Q: The target is the protein YhgF from Bacillota, with this sequence: MRPERDPRDELPAPLLKKDVLQLEDLKSGMELQGTVRNVVDFGAFVDIGVKQDGLVHISKLTKRFVKHPLDIVSVGDIVTVWVDSVDKQKGRVSLTMLPPGE

The starting binder is a nanobody, with this sequence: QVQLQESGGGLVQAGGSLRLSCAASGNVSGIDYMGWYRQAPGKEREFVAGIYEGTGHYADSVKGRFTISRDNAKNTVYLQMNSLKPEDTAVYYCAAQYWGSYYKYWGQGTQVTVSS

Folding the sequences together gives this model.
Amino acid sequence: MRPERDPRDELPAPLLKKDVLQLEDLKSGMELQGTVRNVVDFGAFVDIGVKQDGLVHISKLTKRFVKHPLDIVSVGDIVTVWVDSVDKQKGRVSLTMLPPGE
Amino acid sequence: QVQLQESGGGLVQAGGSLRLSCAASGNVSGIDYMGWYRQAPGKEREFVAGIYEGTGHYADSVKGRFTISRDNAKNTVYLQMNSLKPEDTAVYYCAAQYWGSYYKYWGQGTQVTVSS
């Protein structure tokens, strides 16, 4: 949320705490920690504290070539992710493990 | 539950092309991922290609030769297989997954045979 502030003043709404997040609180670029709950052939589902897990697509796990997401992450791993996009119609979150600007 | 029906398999000469189709019916709402897997005689079923929200990814052995695409209006996924090799001989299975679920729903498979 940014009513009249510049990007430098991103000091938090409650969303940066460990407490319960709502989907509508998530914004592109937001940094979160999450727990890998499921690893499938197209990526990893990460619990970031919202009702539904977010997806890190296989192309967003690392910059190098990845044969399978299990080569990079395992269920139970604590990972740093950034919100890539939010699909509010479907109630889904796309995440990246690639830091923004990299 | 979702039902998957593969078609388009057959016998083709090495270097040839084939296009597989997989039509989804039943509970198609919420299927974000569809993919192709294959099983050769005496081998385990292996990943070939998958598509999520228009983005495909591929096993190394098929990269550059196979293309996955999806027609959402028809709930159908396609696998265009070019430059086929005898090593591509297998039963090809379509699979679908709902968001967040590790369970795959499977079709019955279609045979692809590539002769030298």

Where do the two meet?

A: The site includes target strand residues Asn38, Phe45, Leu55, His57 and Arg92, with Asp41, Phe42, Asp53 and Phe65 in loops. All three of the nanobody's CDR loops reach it, as does part of the framework. Residues are numbered sequentially along each chain, not by an antibody scheme. The structures and binding outcomes are all predictions, with no experimental measurements behind them.

Q: With the starting binder as the parent sequence, what does Trp99Asp in CDR3 do?

A: Predicted affinity falls sharply, so the mutation is dropped. Trp99 lies against target Phe45, Gly54, Leu55 and Arg92 and hydrogen bonds to the backbone of Asp53. With aspartate, the binder has no reliable placement. A short, charged side chain probably cannot cover this largely nonpolar patch.

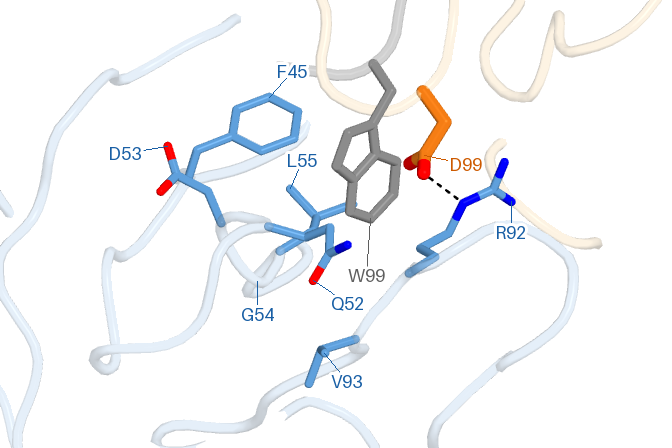
Trp99Asp, with the old side chain gray, the new one orange and target residues, including Phe45, Leu55 and Arg92, blue. Dashes in these pictures mark polar contacts in a single prediction; only those that persist from model to model count as bonds in the text.

Q: What about Gly100Asn, next door?

A: This variant is predicted to bind more tightly and becomes the parent sequence. Glycine offers only a backbone hydrogen bond to target Asn38. Asparagine keeps it, adds hydrogen bonds to target Asn38 and Asp53, and rests against Phe45, which plausibly explains the gain. Elsewhere, binder Tyr33 gains contact with target Asp41, while binder Tyr102 eases off target Asn38.

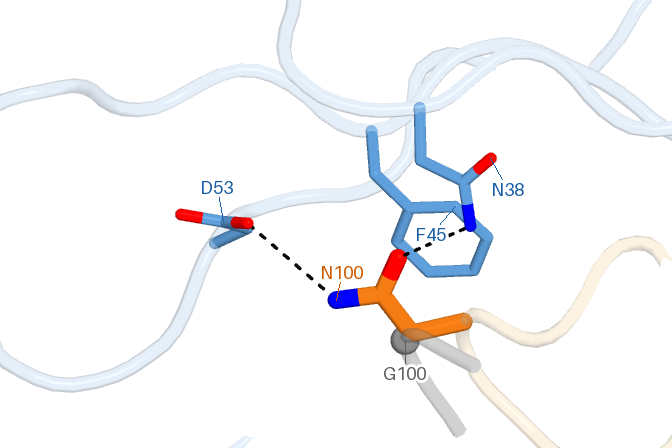
Gly100Asn beside target Asn38, Phe45 and Asp53.

Q: And Ser101Val, further along CDR3?

A: Predicted affinity rises, and valine is carried forward. Both side chains only graze target Asn38 and Val40, but binder Gln97 gains a hydrogen bond to the backbone of target Asp41. The branched valine may help indirectly by shaping the loop.

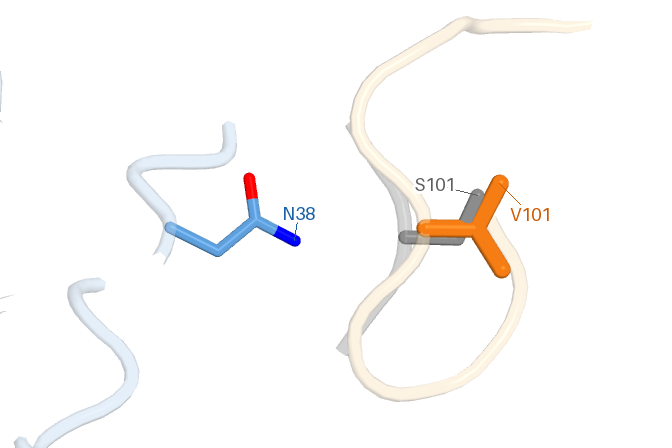
Ser101Val near target Asn38, with the old binder laid onto the new pose.

Q: How does Trp99Ile fare?

A: It is expected to be a much weaker binder, so tryptophan stays. The parent's indole ring covers target Phe45, Leu55 and Arg92, whereas the variant finds no dependable pose. Isoleucine is hydrophobic but smaller, suggesting that nonpolar character alone is not enough here.

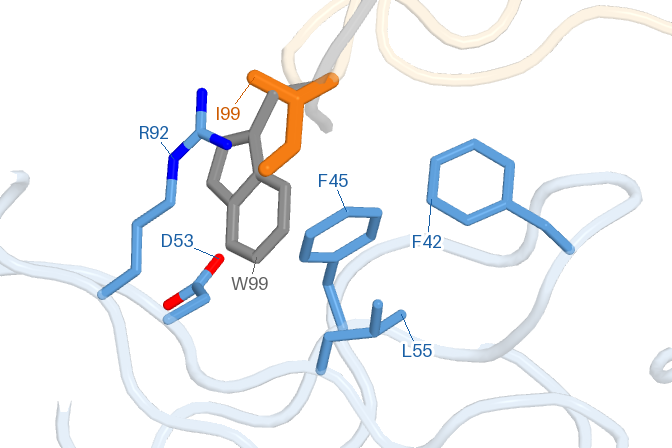
Trp99Ile laid onto the earlier pose, near target Phe45, Leu55 and Arg92.

Q: What happens with Tyr58Asn in CDR2?

A: The variant is predicted to bind more weakly and is set aside. Either residue only skims target Phe65, but binder Tyr33 loses its packing against target Asp41, and binder Gln97 its hydrogen bond there. Tyr58 may support the binding geometry indirectly.

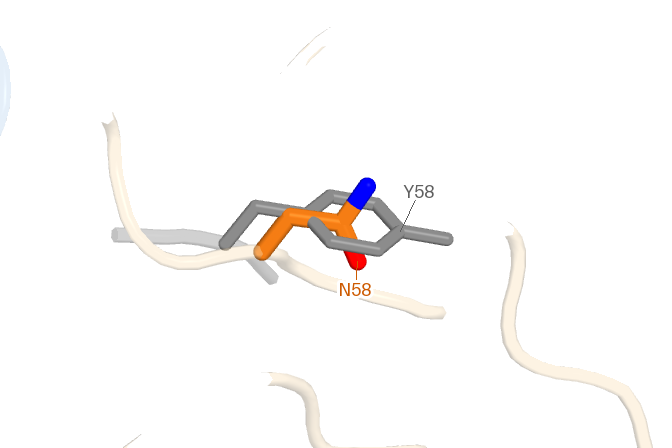
Tyr58Asn, with no target residue close enough to be drawn.

Q: What if Tyr102Thr and Lys104Arg are made together in CDR3?

A: The pair is predicted to bind better, and both enter the parent sequence. Threonine, like tyrosine, merely brushes target Asn38, Val39 and Val40. Arginine keeps lysine's packing and salt bridge with target Asp41, while binder Asn100 loses its hydrogen bond to target Asp53. Arginine's broad charged group may suit the carboxylate better, but neither mutation can be credited separately.

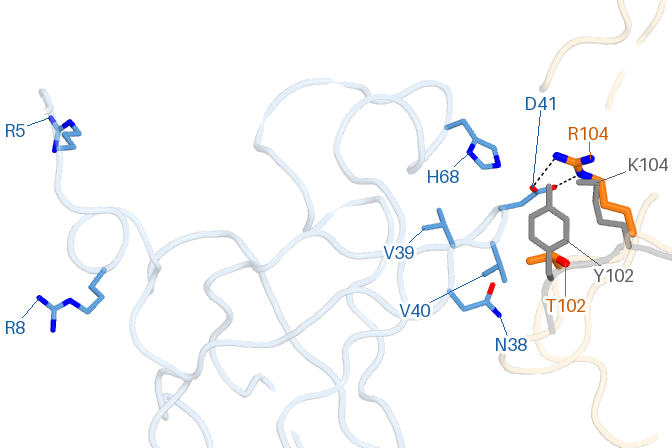
Tyr102Thr and Lys104Arg, with target residues including Asn38, Val39, Val40 and Asp41.

Q: And Tyr33Val in CDR1 combined with Arg104His in CDR3?

A: Predicted affinity falls steeply, and neither is kept. In the parent, Tyr33 lies against target Asp41 and Phe42, and Arg104 pairs with that aspartate. The variant cannot be placed with confidence. Valine has less reach and histidine is mostly uncharged, so either or both could be responsible.

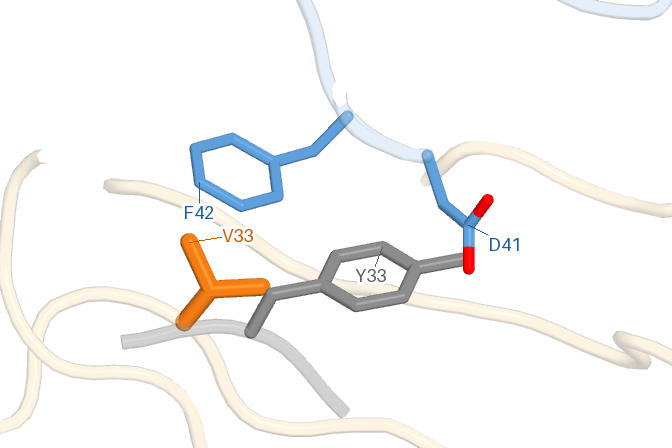
Tyr33Val beside target Asp41 and Phe42.

Q: What does Trp99Asn do?

A: It is predicted to bind far worse, leaving the parent sequence unchanged. The nanobody adopts a different pose, in which Asn99 hydrogen bonds to target Asn38 instead of covering Phe45, Leu55 and Arg92. That polar contact appears to be a poor substitute for the ring's broad surface.

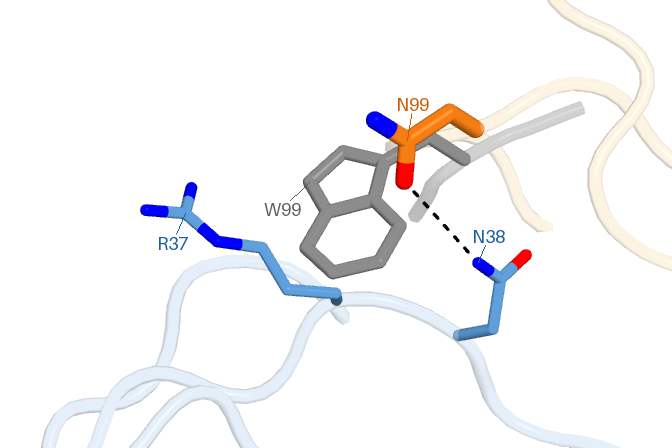
Trp99Asn near target Arg37 and Asn38, with the old binder laid onto the new pose.

Q: How about Tyr98Thr, also in CDR3?

A: Predicted affinity is about the same, and the mutation is not adopted. Both residues make only glancing contact with target Phe42, so the aromatic ring seems to add little here.

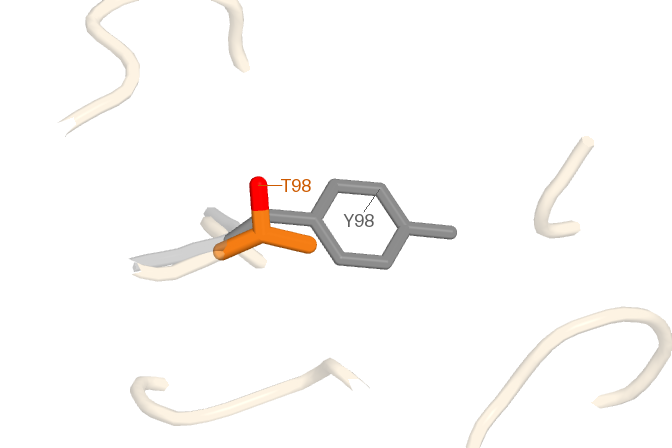
Tyr98Thr, with no target residue near enough to appear.

Q: What comes of Tyr33Asn in CDR1?

A: This variant is expected to be a far weaker binder and is discarded. Asparagine still meets target Phe42 but lacks tyrosine's contact with Asp41. Binder Gln97 also settles against target Phe42, apparently without making up for the missing ring.

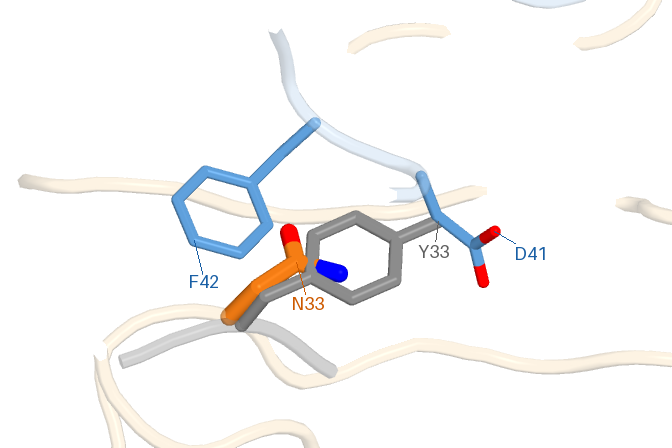
Tyr33Asn next to target Asp41 and Phe42.

Q: And the CDR3 pair Trp99Met and Arg104Asn?

A: The variant is predicted to bind much more weakly, so both original residues stay. No trustworthy pose replaces the parent's, where Trp99 covers target Phe45, Leu55 and Arg92 and Arg104 forms a salt bridge with target Asp41. Methionine lacks the flat ring and asparagine the charge, though their effects cannot be separated.

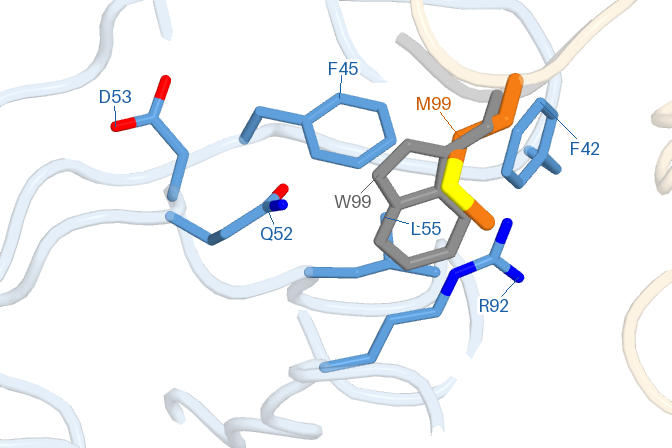
Trp99Met laid onto the earlier pose, among target residues including Phe45, Leu55 and Arg92.

Q: What is the effect of Tyr52Gly in CDR2?

A: There is a large fall in predicted affinity, and tyrosine is retained. Its ring sits against target Phe42, Leu55 and His57, and without it the binder's position is uncertain. Glycine removes that packing surface and may also loosen the loop.

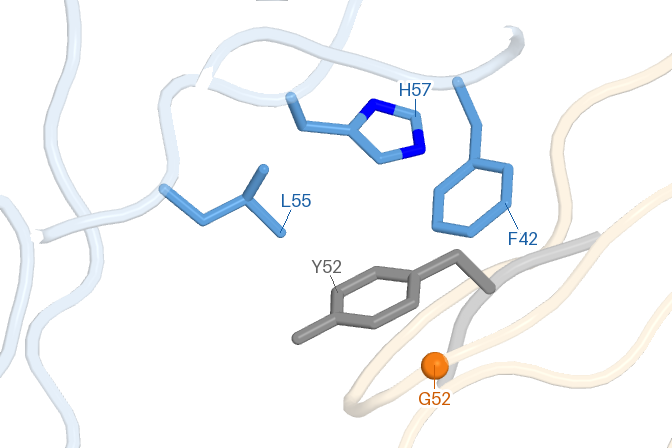
Tyr52Gly beside target Phe42, Leu55 and His57.

Q: How does Tyr33Met compare with the parent sequence?

A: It is predicted to bind much worse and is not kept. Like asparagine, methionine touches target Phe42 but loses Asp41. Since polar and nonpolar replacements both fare badly, tyrosine's ability to span the two residues probably matters.

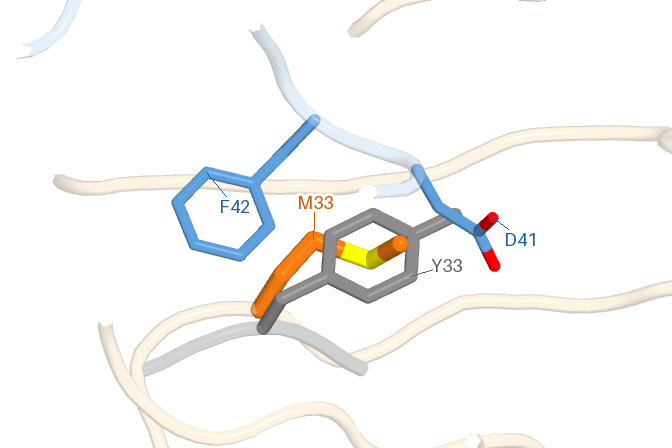
Tyr33Met with target Asp41 and Phe42.

Q: What about Val101Ile in CDR3?

A: Predicted binding is essentially unchanged, so valine remains. Isoleucine has the same faint contact with target Asn38 and Val40, and its extra carbon seems to find nothing useful to fill.

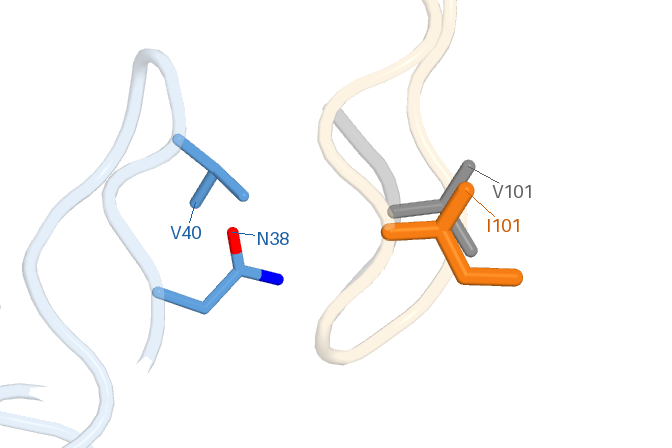
Val101Ile near target Asn38 and Val40.

Q: And Tyr98Arg in the same loop?

A: It is expected to be a stronger binder and becomes the parent sequence. Arginine, like tyrosine, hardly reaches target Phe42, so the contacts do not explain the gain. A longer-range effect of the positive charge is one possibility.

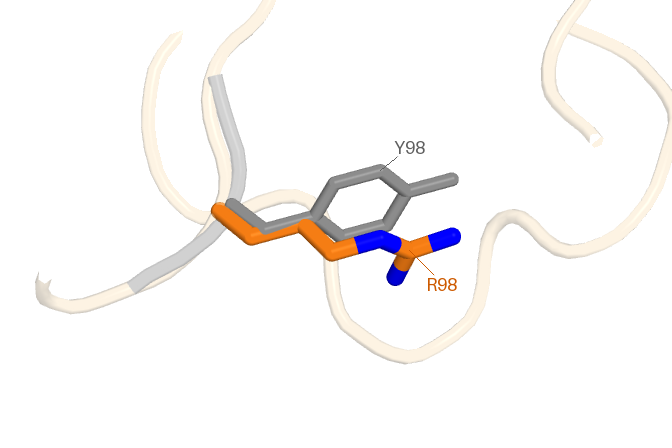
Tyr98Arg, with no target residue within drawing distance.

Q: What does Val28Ile in CDR1 do?

A: Predicted affinity holds roughly level, and the parent sequence stands. Neither side chain makes lasting contact with the target, which fits a neutral result for such a conservative mutation.

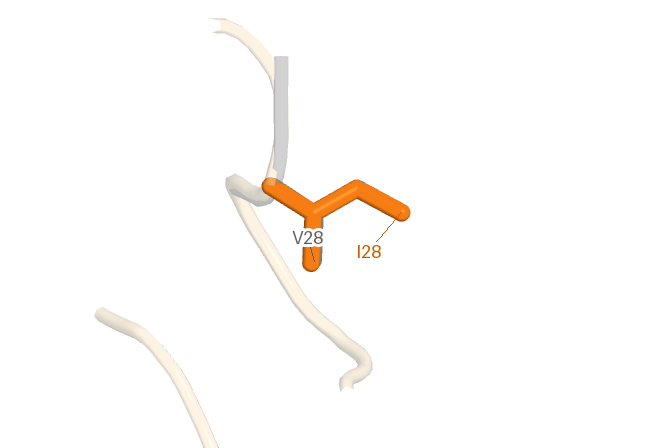
Val28Ile, with no target residue close enough to show.

Q: How do Trp99Val and Asn100Gly behave together?

A: This variant is predicted to bind far more weakly and is rejected. It has no convincing pose. Valine removes the ring that covers target Phe45, Leu55 and Arg92, and glycine removes the side chain that engages target Asn38 and Phe45. The single mutations at these positions suggest that both losses contribute.

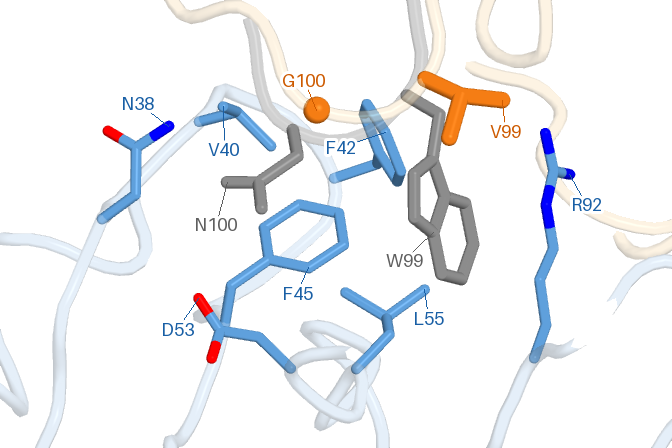
Trp99Val and Asn100Gly laid onto the earlier pose, near target Asn38, Phe45, Leu55 and Arg92.

Q: What about Asp32Tyr in CDR1 with Val101Phe in CDR3?

A: Predicted affinity falls a long way, and neither is carried forward. In the parent, Asp32 forms a salt bridge with target Arg92, and Val101 lightly touches target Asn38 and Val40. The variant yields no reliable complex. Lost charge pairing, crowding by the new rings, or both could account for this.

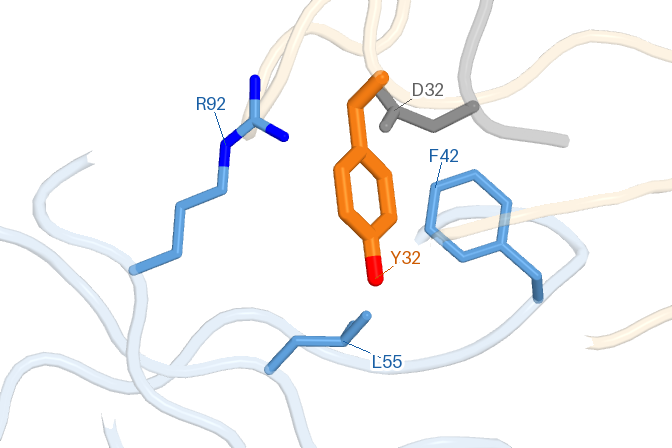
Asp32Tyr near target Phe42, Leu55 and Arg92.

Q: Which design comes out best overall?

A: The one carrying Tyr98Arg, Gly100Asn, Ser101Val, Tyr102Thr and Lys104Arg, all in CDR3. It is predicted to bind far more tightly than the starting nanobody, and its interface is modelled with confidence.

Its sequence is: QVQLQESGGGLVQAGGSLRLSCAASGNVSGIDYMGWYRQAPGKEREFVAGIYEGTGHYADSVKGRFTISRDNAKNTVYLQMNSLKPEDTAVYYCAAQRWNVTYRYWGQGTQVTVSS

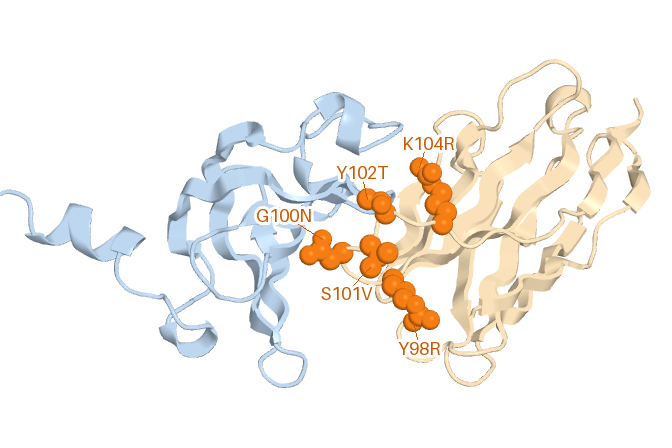
The whole final complex, with the target pale blue, the binder pale orange and side chains that differ from the start as orange spheres.

Q: What does this target want from a binder?

A: The predictions favor large aromatic side chains over its nonpolar surface: binder Trp99 on target Phe45, Leu55 and Arg92, binder Tyr52 on target Phe42, Leu55 and His57, and binder Tyr33 across target Asp41 and Phe42. Beside these, they favor asparagine at binder position 100, hydrogen bonding to target Asn38 and resting on Phe45.

The best model also matches charges, pairing binder Asp32 with target Arg92 and binder Arg104 with target Asp41, although no single mutation isolates either salt bridge. Binder Tyr37 and Gln97 add hydrogen bonds to target Asp41.

Positions with little direct contact offer room for tuning. The predictions prefer arginine at binder position 98, valine or isoleucine at 101, and tyrosine over asparagine at 58. What they most clearly disfavor is trading the rings at binder positions 33, 52 or 99 for smaller, nonaromatic side chains, and at 33 and 99 even hydrophobic substitutes fall far short.